# Side-chain substitutions in a minibinder for acyl carrier protein

Target, acyl carrier protein: MAPISQMRASVTASVTASVTTSAPESVLDALSELLIERLEIPSDEVRASAPMRDLLTDSLMIVEMAVAVHDTLGITVGEEELRDATLAEFAAFVAARRTDG

Starting binder, 93 residues: SKEELEAEIEELEREIAETIEETADNWREFLKAKGLPMPDSDEGLFNVVMNMSFDQLKSMVREDHDLVDLAALVRRYRRAKRELAEVEKALAQ

Folding the sequences together gives this model.
């Protein structure tokens, strides 16, 4: 079974990192796939510069995306964080939270 | 396009009904937790789901992530119904 969004436990500065065999290429790619596959947004609208509010056009979609991010990438995000960013900005936010661990 | 929307709506109705059957325990538990009336038939369950507000659907998903697919189907169904109404309005001109 390929690992998904949960990352290996944090390592101390003096410990070698664990290796995963199927890590996602990037958070941006994973988020784009969620938008296209789970939310059925046309792929030509899913660009890094796209405001999330233009992709998630109703408040239920925002909740659906928050659930998808949690299930796939293992982090909890607030609805306001989804509303006020571009896809690239949101991807950076998610990536920062995942490396925190 | 009208015919495509009608086919999409029919498919979504089937998928909603199947999803209600598959998740009946989860969303009956949601209704019980909220103190809401419990329908005693599958048709009643379908009608409750189809009449839920966006706020109720959001609450349902937040409380039980297993219900996210049902909420997504209802959202898609409502969009398709709105689009069909707009197409029919345009054709009546």
């Amino acid at each position: 079974m390929a690992p998904i969004s949960q990352m290996r436990a944090s390592v101390t500065a003096s410990v070698t990192a664990s290796v995963t065999t199927s890590a996602p290429e990037s958070v941006l790619d994973a988020l784009s796939e969620l938008l296209i596959e789970r939310l059925e947004i046309p792929s030509d609208e899913v660009r890094a510069s796209a405001p999330m509010r233009d992709l998630l056009t109703d408040s239920l979609m925002i909740v659906e995306m928050a659930v998808a991010v949690h299930d796939t990438l293992g982090i909890t995000v607030g609805e306001e964080e989804l509303r006020d960013a571009t896809l690239a900005e949101f991807a950076a936010f998610v990536a920062a939270r995942r490396t925190d661990g | 396009s009208k015919e495509e929307l009608e086919a999409e709506i029919e498919e979504l109705e089937r998928e909603i009904a199947e999803t209600i059957e598959e998740t009946a325990d989860n969303w009956r538990e949601f209704l019980k937790a909220k103190g809401l009336p419990m329908p005693d038939s599958d048709e009643g369950l379908f009608n409750v789901v189809m009449n839920m507000s966006f706020d109720q659907l959001k609450s349902m998903v937040r409380e039980d992530h297993d219900l996210v697919d049902l909420a997504a189907l209802v959202r898609r169904y409502r969009r398709a119904k709105r689009e069909l109404a707009e197409v029919e309005k345009a054709l009546a001109q």

All structures and binding outcomes described here were computed, and none came from an experiment.

The site combined a hydrophobic helical patch (target Leu60, Met61, Val63 and Val67) with polar Ser59 and acidic Glu40, Asp58, Glu64 and Glu79. The binder met it with helices 3 and 4 and the loop between them. Each variant was built on and compared with the current lead, the best design so far. Substitutions always refer to the binder, as do residues not labelled as the target's.

## p.Ala72Arg/p.Arg76Lys

In helix 4, Ala72 grazed target Glu64, and Arg76 formed a salt bridge with target Glu40. The pair of substitutions was predicted to be tolerated, without displacing the starting design. Arg72 and Lys76 both paired with target Glu40, and His65 gained a hydrogen bond to target Asp71, so extra contacts did not guarantee a gain.

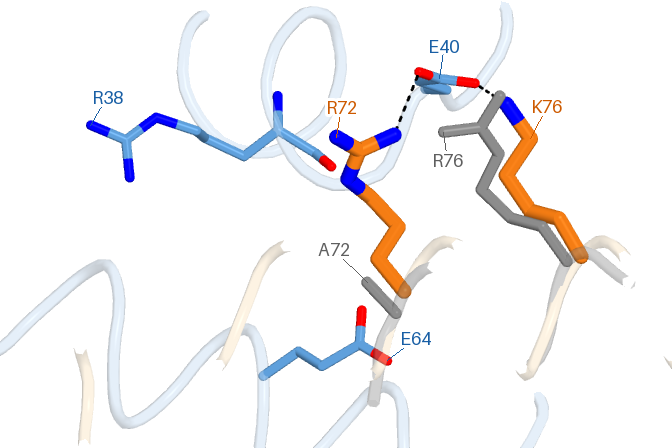
p.Ala72Arg/p.Arg76Lys near target Arg38, Glu40 and Glu64, with old side chains gray, new ones orange and target residues blue. Only one of the repeated predictions is pictured each time, with dashes for its possible hydrogen bonds; the text goes by what most predictions agree on, which may be fewer bonds.

## p.Val68Leu/p.Ala72His

Val68 in helix 4 rested against target Glu64 and Val67, a turn from Ala72. With both enlarged, the variant was predicted to bind more weakly. It could not be placed reliably, perhaps because the added bulk crowded the target helix.

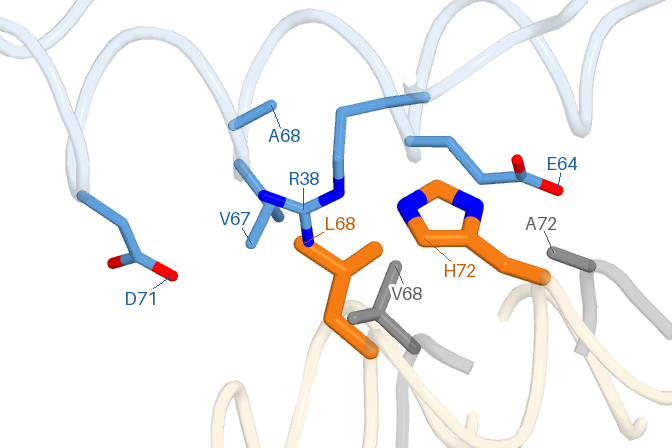
p.Val68Leu/p.Ala72His near target Glu64 and Val67.

## p.Lys58Arg/p.Val61Ala

In helix 3, Lys58 hydrogen-bonded to target Ser59 and lay along target Leu60 and Val63; Val61 also touched that valine. This variant came out behind in the prediction, its orientation uncertain. Alanine may have left hydrophobic surface uncovered, though neither substitution was tested alone.

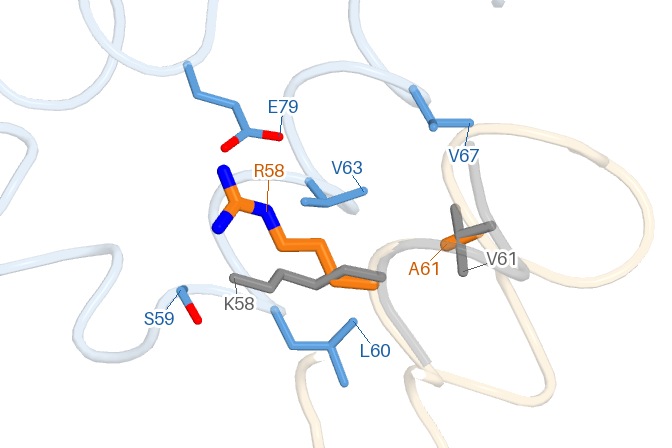
p.Lys58Arg/p.Val61Ala overlaid on the earlier pose, near target Ser59, Leu60 and Val63.

## p.Phe54Ile/p.Arg76Phe

Phe54 in helix 3 contacted target Leu60, while Arg76 paired with target Glu40. Replacing both was expected to reduce affinity. No dependable binding geometry emerged, leaving the cause unresolved.

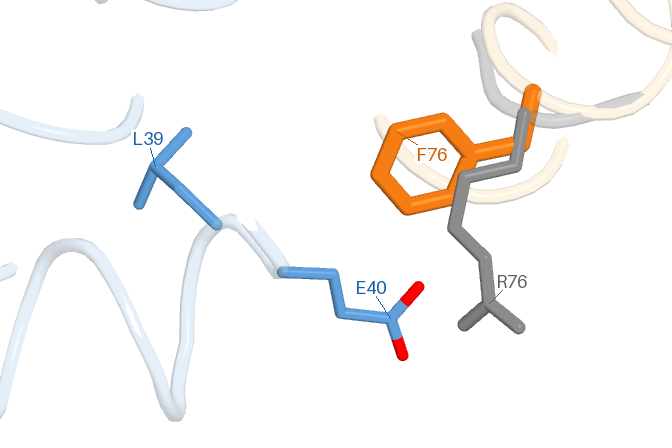
p.Arg76Phe overlaid on the earlier pose, near target Leu39 and Glu40.

## p.Ala71Glu/p.Arg76Met

Ala71 in helix 4 brushed target Leu60 and Glu64, and Arg76 bridged to target Glu40. The combination was predicted to be damaging. Its placement was unclear, but a new carboxylate beside target Glu64 could have been repelled.

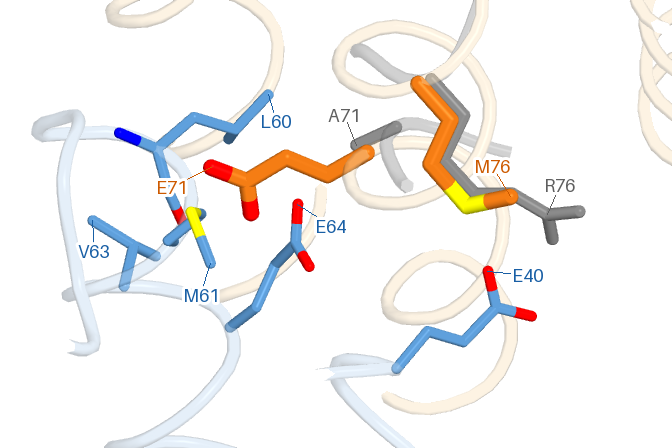
p.Ala71Glu/p.Arg76Met overlaid on the earlier pose, near target Glu40, Leu60 and Glu64.

## p.Phe54Asn

Here Phe54, whose ring leaned on target Leu60, became a small polar amide. The variant was predicted to bind far more tightly and became the current lead. Asn54 hydrogen-bonded to target Asp58, which Arg75 now also touched. The acidic rim of the patch apparently suited a hydrogen-bond donor better than an aromatic ring.

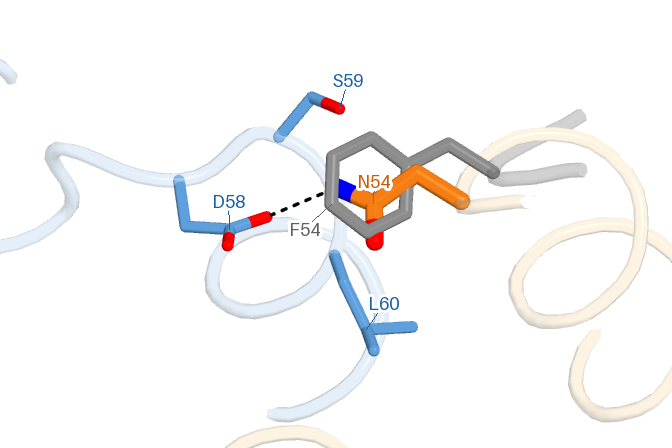
p.Phe54Asn beside target Asp58, Ser59 and Leu60.

## p.Arg75Lys/p.Arg79Lys

In helix 4, Arg75 lay against target Asp58 and Met61 and bridged to target Glu64; Arg79 paired with target Glu40. The lysines were expected to reduce affinity sharply, and gave no trustworthy pose. Since charge was conserved, arginine's reach or flat guanidinium group probably mattered at one or both positions.

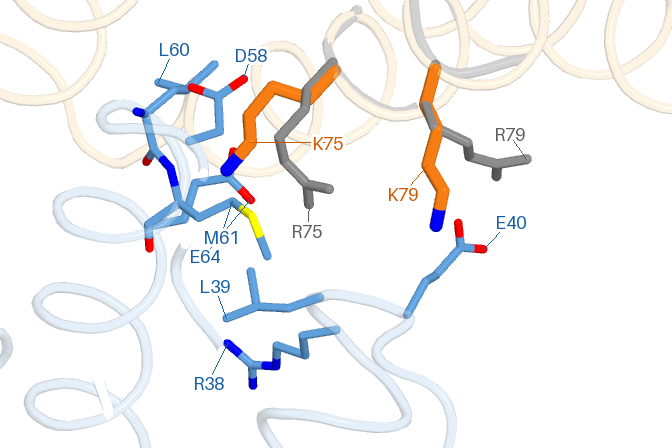
p.Arg75Lys/p.Arg79Lys overlaid on the earlier pose, near target Glu40, Asp58, Met61 and Glu64.

## p.Asp25Glu/p.Val49Leu

Neither Asp25 in helix 1 nor Val49 in helix 2 made lasting contact with the target. This variant came out ahead in the prediction, and both substitutions were carried forward. The new residues also stayed off the interface, so contacts did not explain the gain.

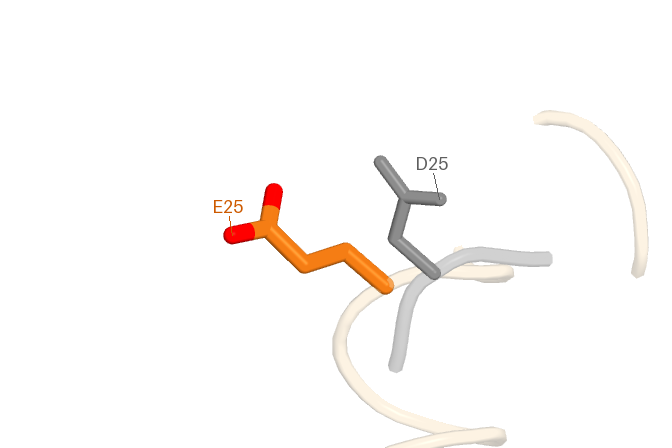
p.Asp25Glu, with no target residue close enough to draw.

## p.Leu57Asp/p.Arg76Glu

Leu57 in helix 3 sat against target Leu60, and Arg76 paired with target Glu40. With acids at both positions, the binder was predicted to bind far more weakly and had no settled pose. Putting a charge against target Leu60 was a plausible cause, although repulsion from target Glu40 could have contributed.

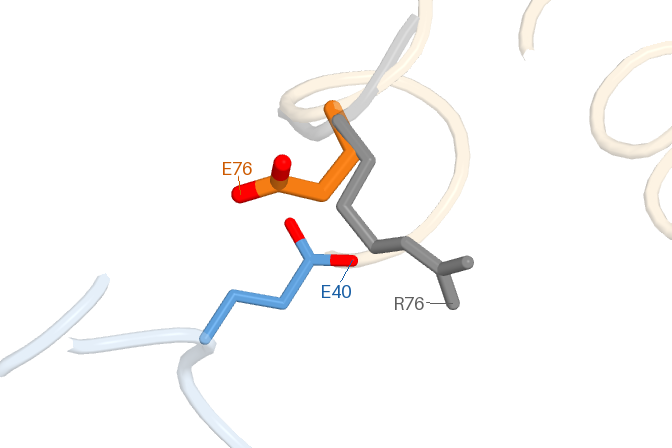
p.Arg76Glu overlaid on the earlier pose, near target Glu40.

## p.Ala24Val

Ala24 in helix 1 had no regular partner on the target. Valine left predicted affinity about the same and was not kept. It likewise lay outside the interface.

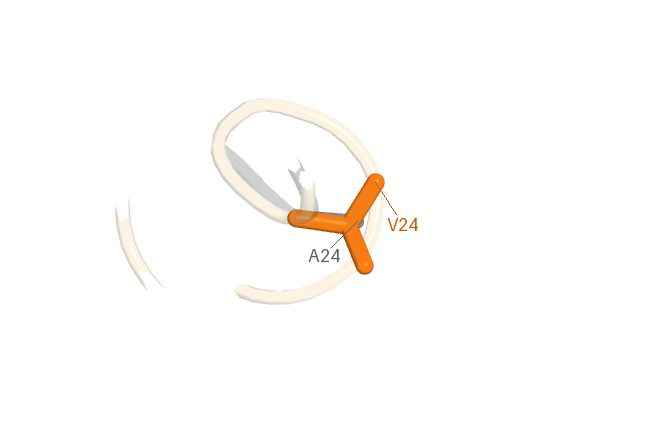
p.Ala24Val, with the old binder overlaid on the new pose and no target residue nearby.

## p.His65Met/p.Arg75Trp

Loop residue His65 touched target Val67, while Arg75 engaged target Asp58, Met61 and Glu64. These substitutions were predicted to be severely damaging. The complex could not be modelled with confidence. Tryptophan cannot form arginine's salt bridge, a likely cost, though the loop change may also have mattered.

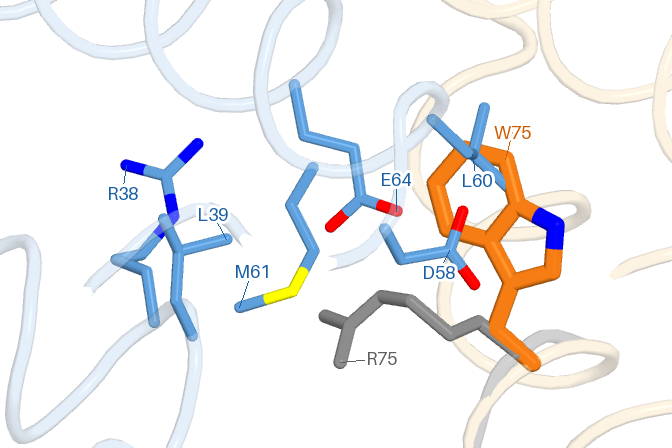
p.Arg75Trp overlaid on the earlier pose, near target Asp58, Met61 and Glu64.

## p.Glu6Arg/p.Trp27Tyr

Glu6 and Trp27, both in helix 1, lacked stable target contacts. Together the substitutions were expected to enhance affinity, and they joined the current lead. Neither new residue engaged the target, but Arg75 gained contact with target Leu60. A less negative binder or a subtle shift in the fold might have helped; the two effects were not separated.

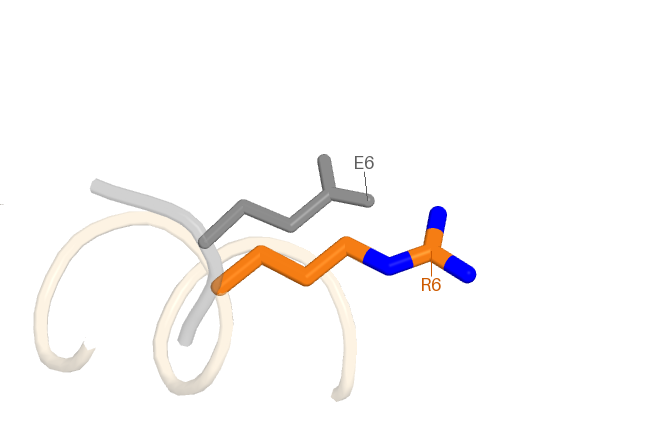
p.Glu6Arg, with no target residue within drawing range.

## p.Asn54Glu/p.Arg79Lys

Asn54 now hydrogen-bonded to target Asp58 and Ser59, while Arg79 only skimmed target Glu40. The variant fell behind in the prediction. Glu54 kept the bond to target Ser59 but brought negative charge close to target Asp58, and Lys79 had no consistent partner. Repulsion seemed the likelier cause.

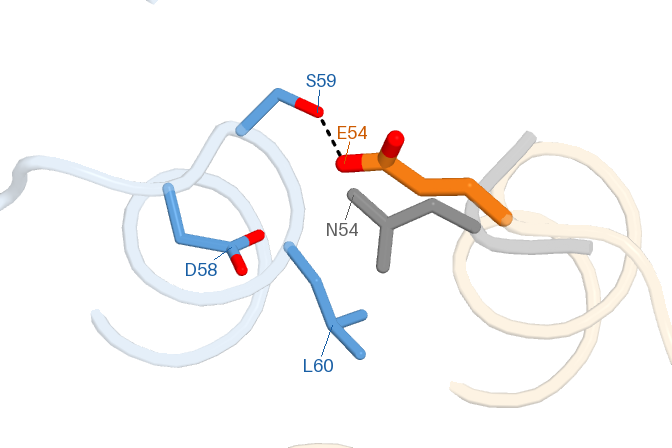
p.Asn54Glu beside target Asp58, Ser59 and Leu60.

## p.Leu57Phe/p.Lys58Asn

Leu57 and Lys58 both covered target Leu60, with Lys58 also reaching target Ser59 and Val63. Much weaker binding was predicted for this variant. Its docking was uncertain, but a rigid ring may have fitted poorly in leucine's place.

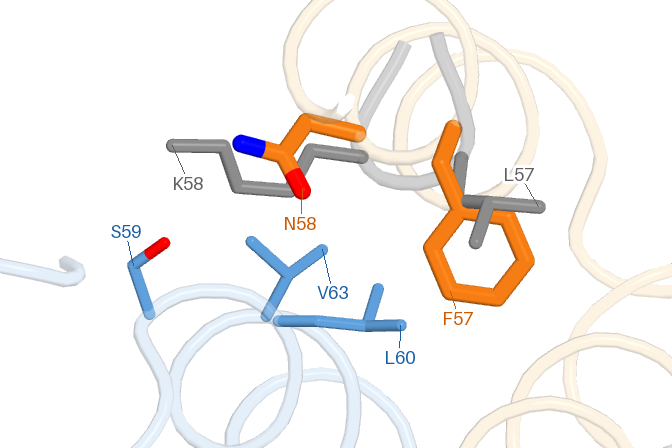
p.Leu57Phe/p.Lys58Asn overlaid on the earlier pose, near target Ser59, Leu60 and Val63.

## p.Glu21Lys

Glu21 in helix 1 made no persistent target contact. Reversing its charge was predicted to be neutral, and the current lead stood. Lys21 found no partner either, suggesting that added positive charge alone was not enough against this acidic site.

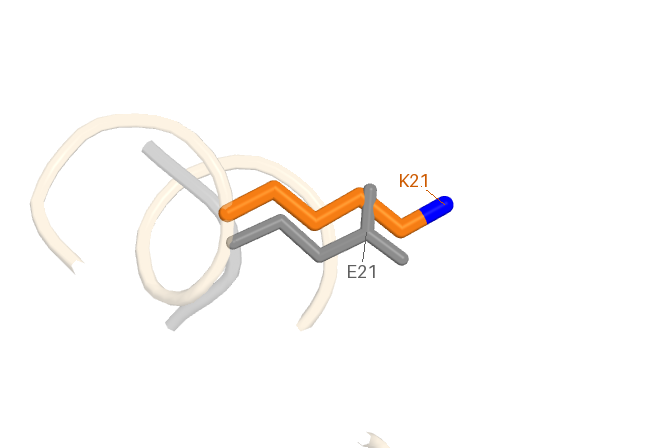
p.Glu21Lys, with no target residue near enough to show.

## p.Lys58Ala/p.Arg76Glu

Lys58 spanned target Ser59, Leu60 and Val63, and Arg76 bridged to target Glu40. The variant came out about level in the prediction and was not adopted. Ala58 touched only target Ser59, while Glu76 faced the like charge of target Glu40. Asp55 replaced Asn54 in bonding to target Ser59, and Arg75 lost contact with target Asp58 and Leu60. The new bond may have compensated; either way, Lys58 and Arg76 appeared dispensable.

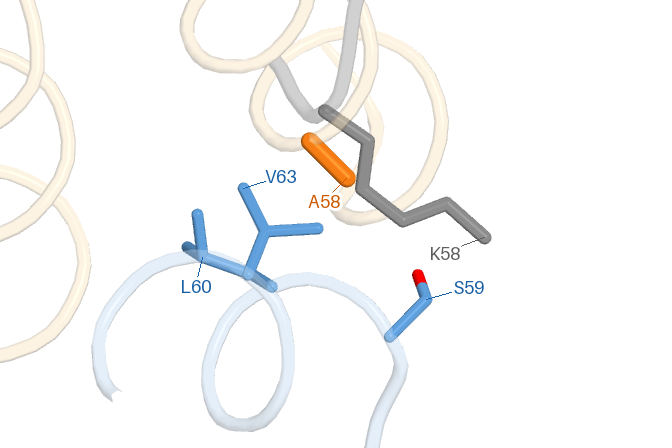
p.Lys58Ala beside target Ser59, Leu60 and Val63.

## p.Asn54Lys/p.Arg76Lys

Asn54 bonded to target Asp58 and Ser59, and Arg76 to target Glu40. Lysine at both positions was predicted to be tolerated, leaving the current lead in place. Lys54 formed a salt bridge with target Asp58, Lys76 retained the one with target Glu40, and His65 reached target His70. One favorable polar interaction seemingly stood in for another.

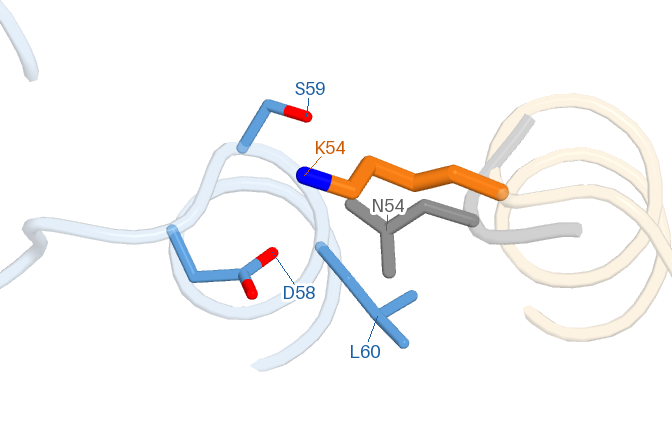
p.Asn54Lys beside target Asp58, Ser59 and Leu60.

## p.Lys58Phe/p.Val68Arg

Lys58 lay across target Ser59, Leu60 and Val63, and Val68 against target Glu64 and Val67. The pair was expected to reduce affinity greatly, and no reliable complex emerged. As with leucine earlier, a larger residue at position 68 may have lacked room, though neither was tested alone.

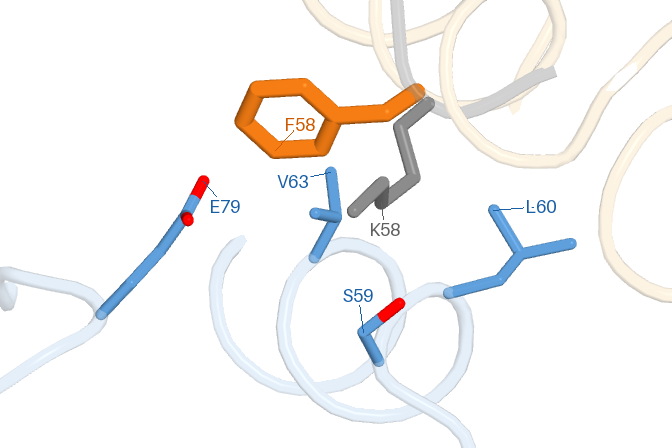
p.Lys58Phe overlaid on the earlier pose, near target Ser59, Leu60 and Val63.

## p.Leu57Gln

Leu57, the neighbor of target Leu60, became a polar residue of similar size. This single substitution was predicted to be highly damaging. Gln57 still touched target Leu60, but Asn54 lost its hydrogen bond to target Asp58. Leucine probably supplied hydrophobic contact while also steadying that nearby bond.

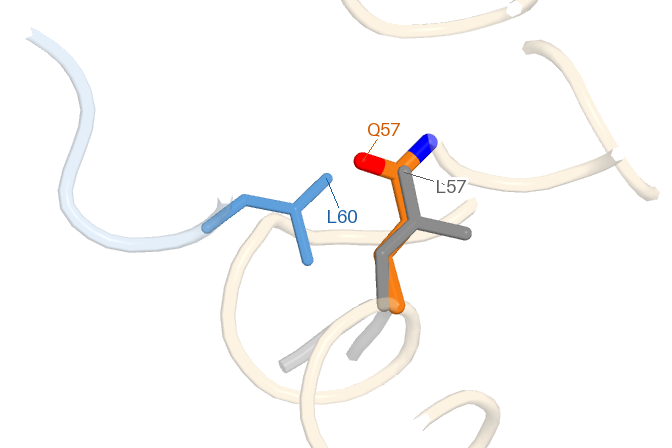
p.Leu57Gln beside target Leu60.

## The final design

The best design carried p.Glu6Arg/p.Asp25Glu/p.Trp27Tyr/p.Val49Leu/p.Phe54Asn. It was predicted to bind far more tightly than the starting binder, with a confidently modelled interface.

Final sequence: SKEELRAEIEELEREIAETIEETAENYREFLKAKGLPMPDSDEGLFNVLMNMSNDQLKSMVREDHDLVDLAALVRRYRRAKRELAEVEKALAQ

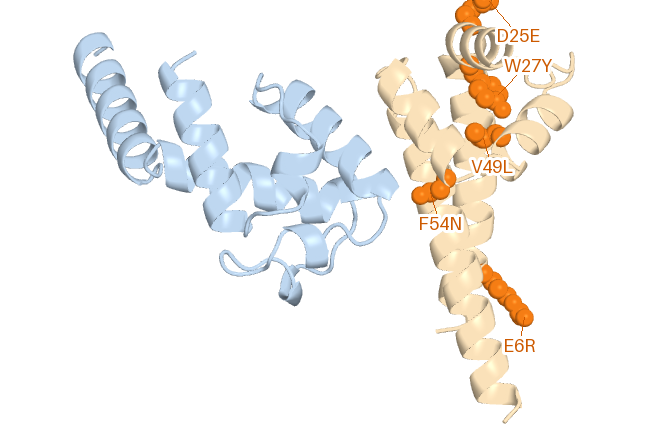
The final complex, with the target pale blue, the binder pale orange and side chains that differ from the start as orange spheres.

## What this target wants from a binder

The predictions favored a hydrophobic center with polar partners around its acidic rim. The clearest preferences were leucine at binder position 57, against target Leu60, and a hydrogen-bond donor at 54, facing target Asp58. Asparagine served there, and lysine did comparably in a paired variant.

Paired substitutions also supported keeping Arg75 for target Glu64, and compact valines at 61 and 68 for target Val63 and Val67. Arg62, bridged to target Glu79, was never varied. Positions 58 and 76 appeared more forgiving, and some gains arose outside the interface.

The predictions argued against polar residues at 57 and, less directly, against an aromatic ring there, acids at 54 or 71, extra bulk at 68 and replacing Arg75.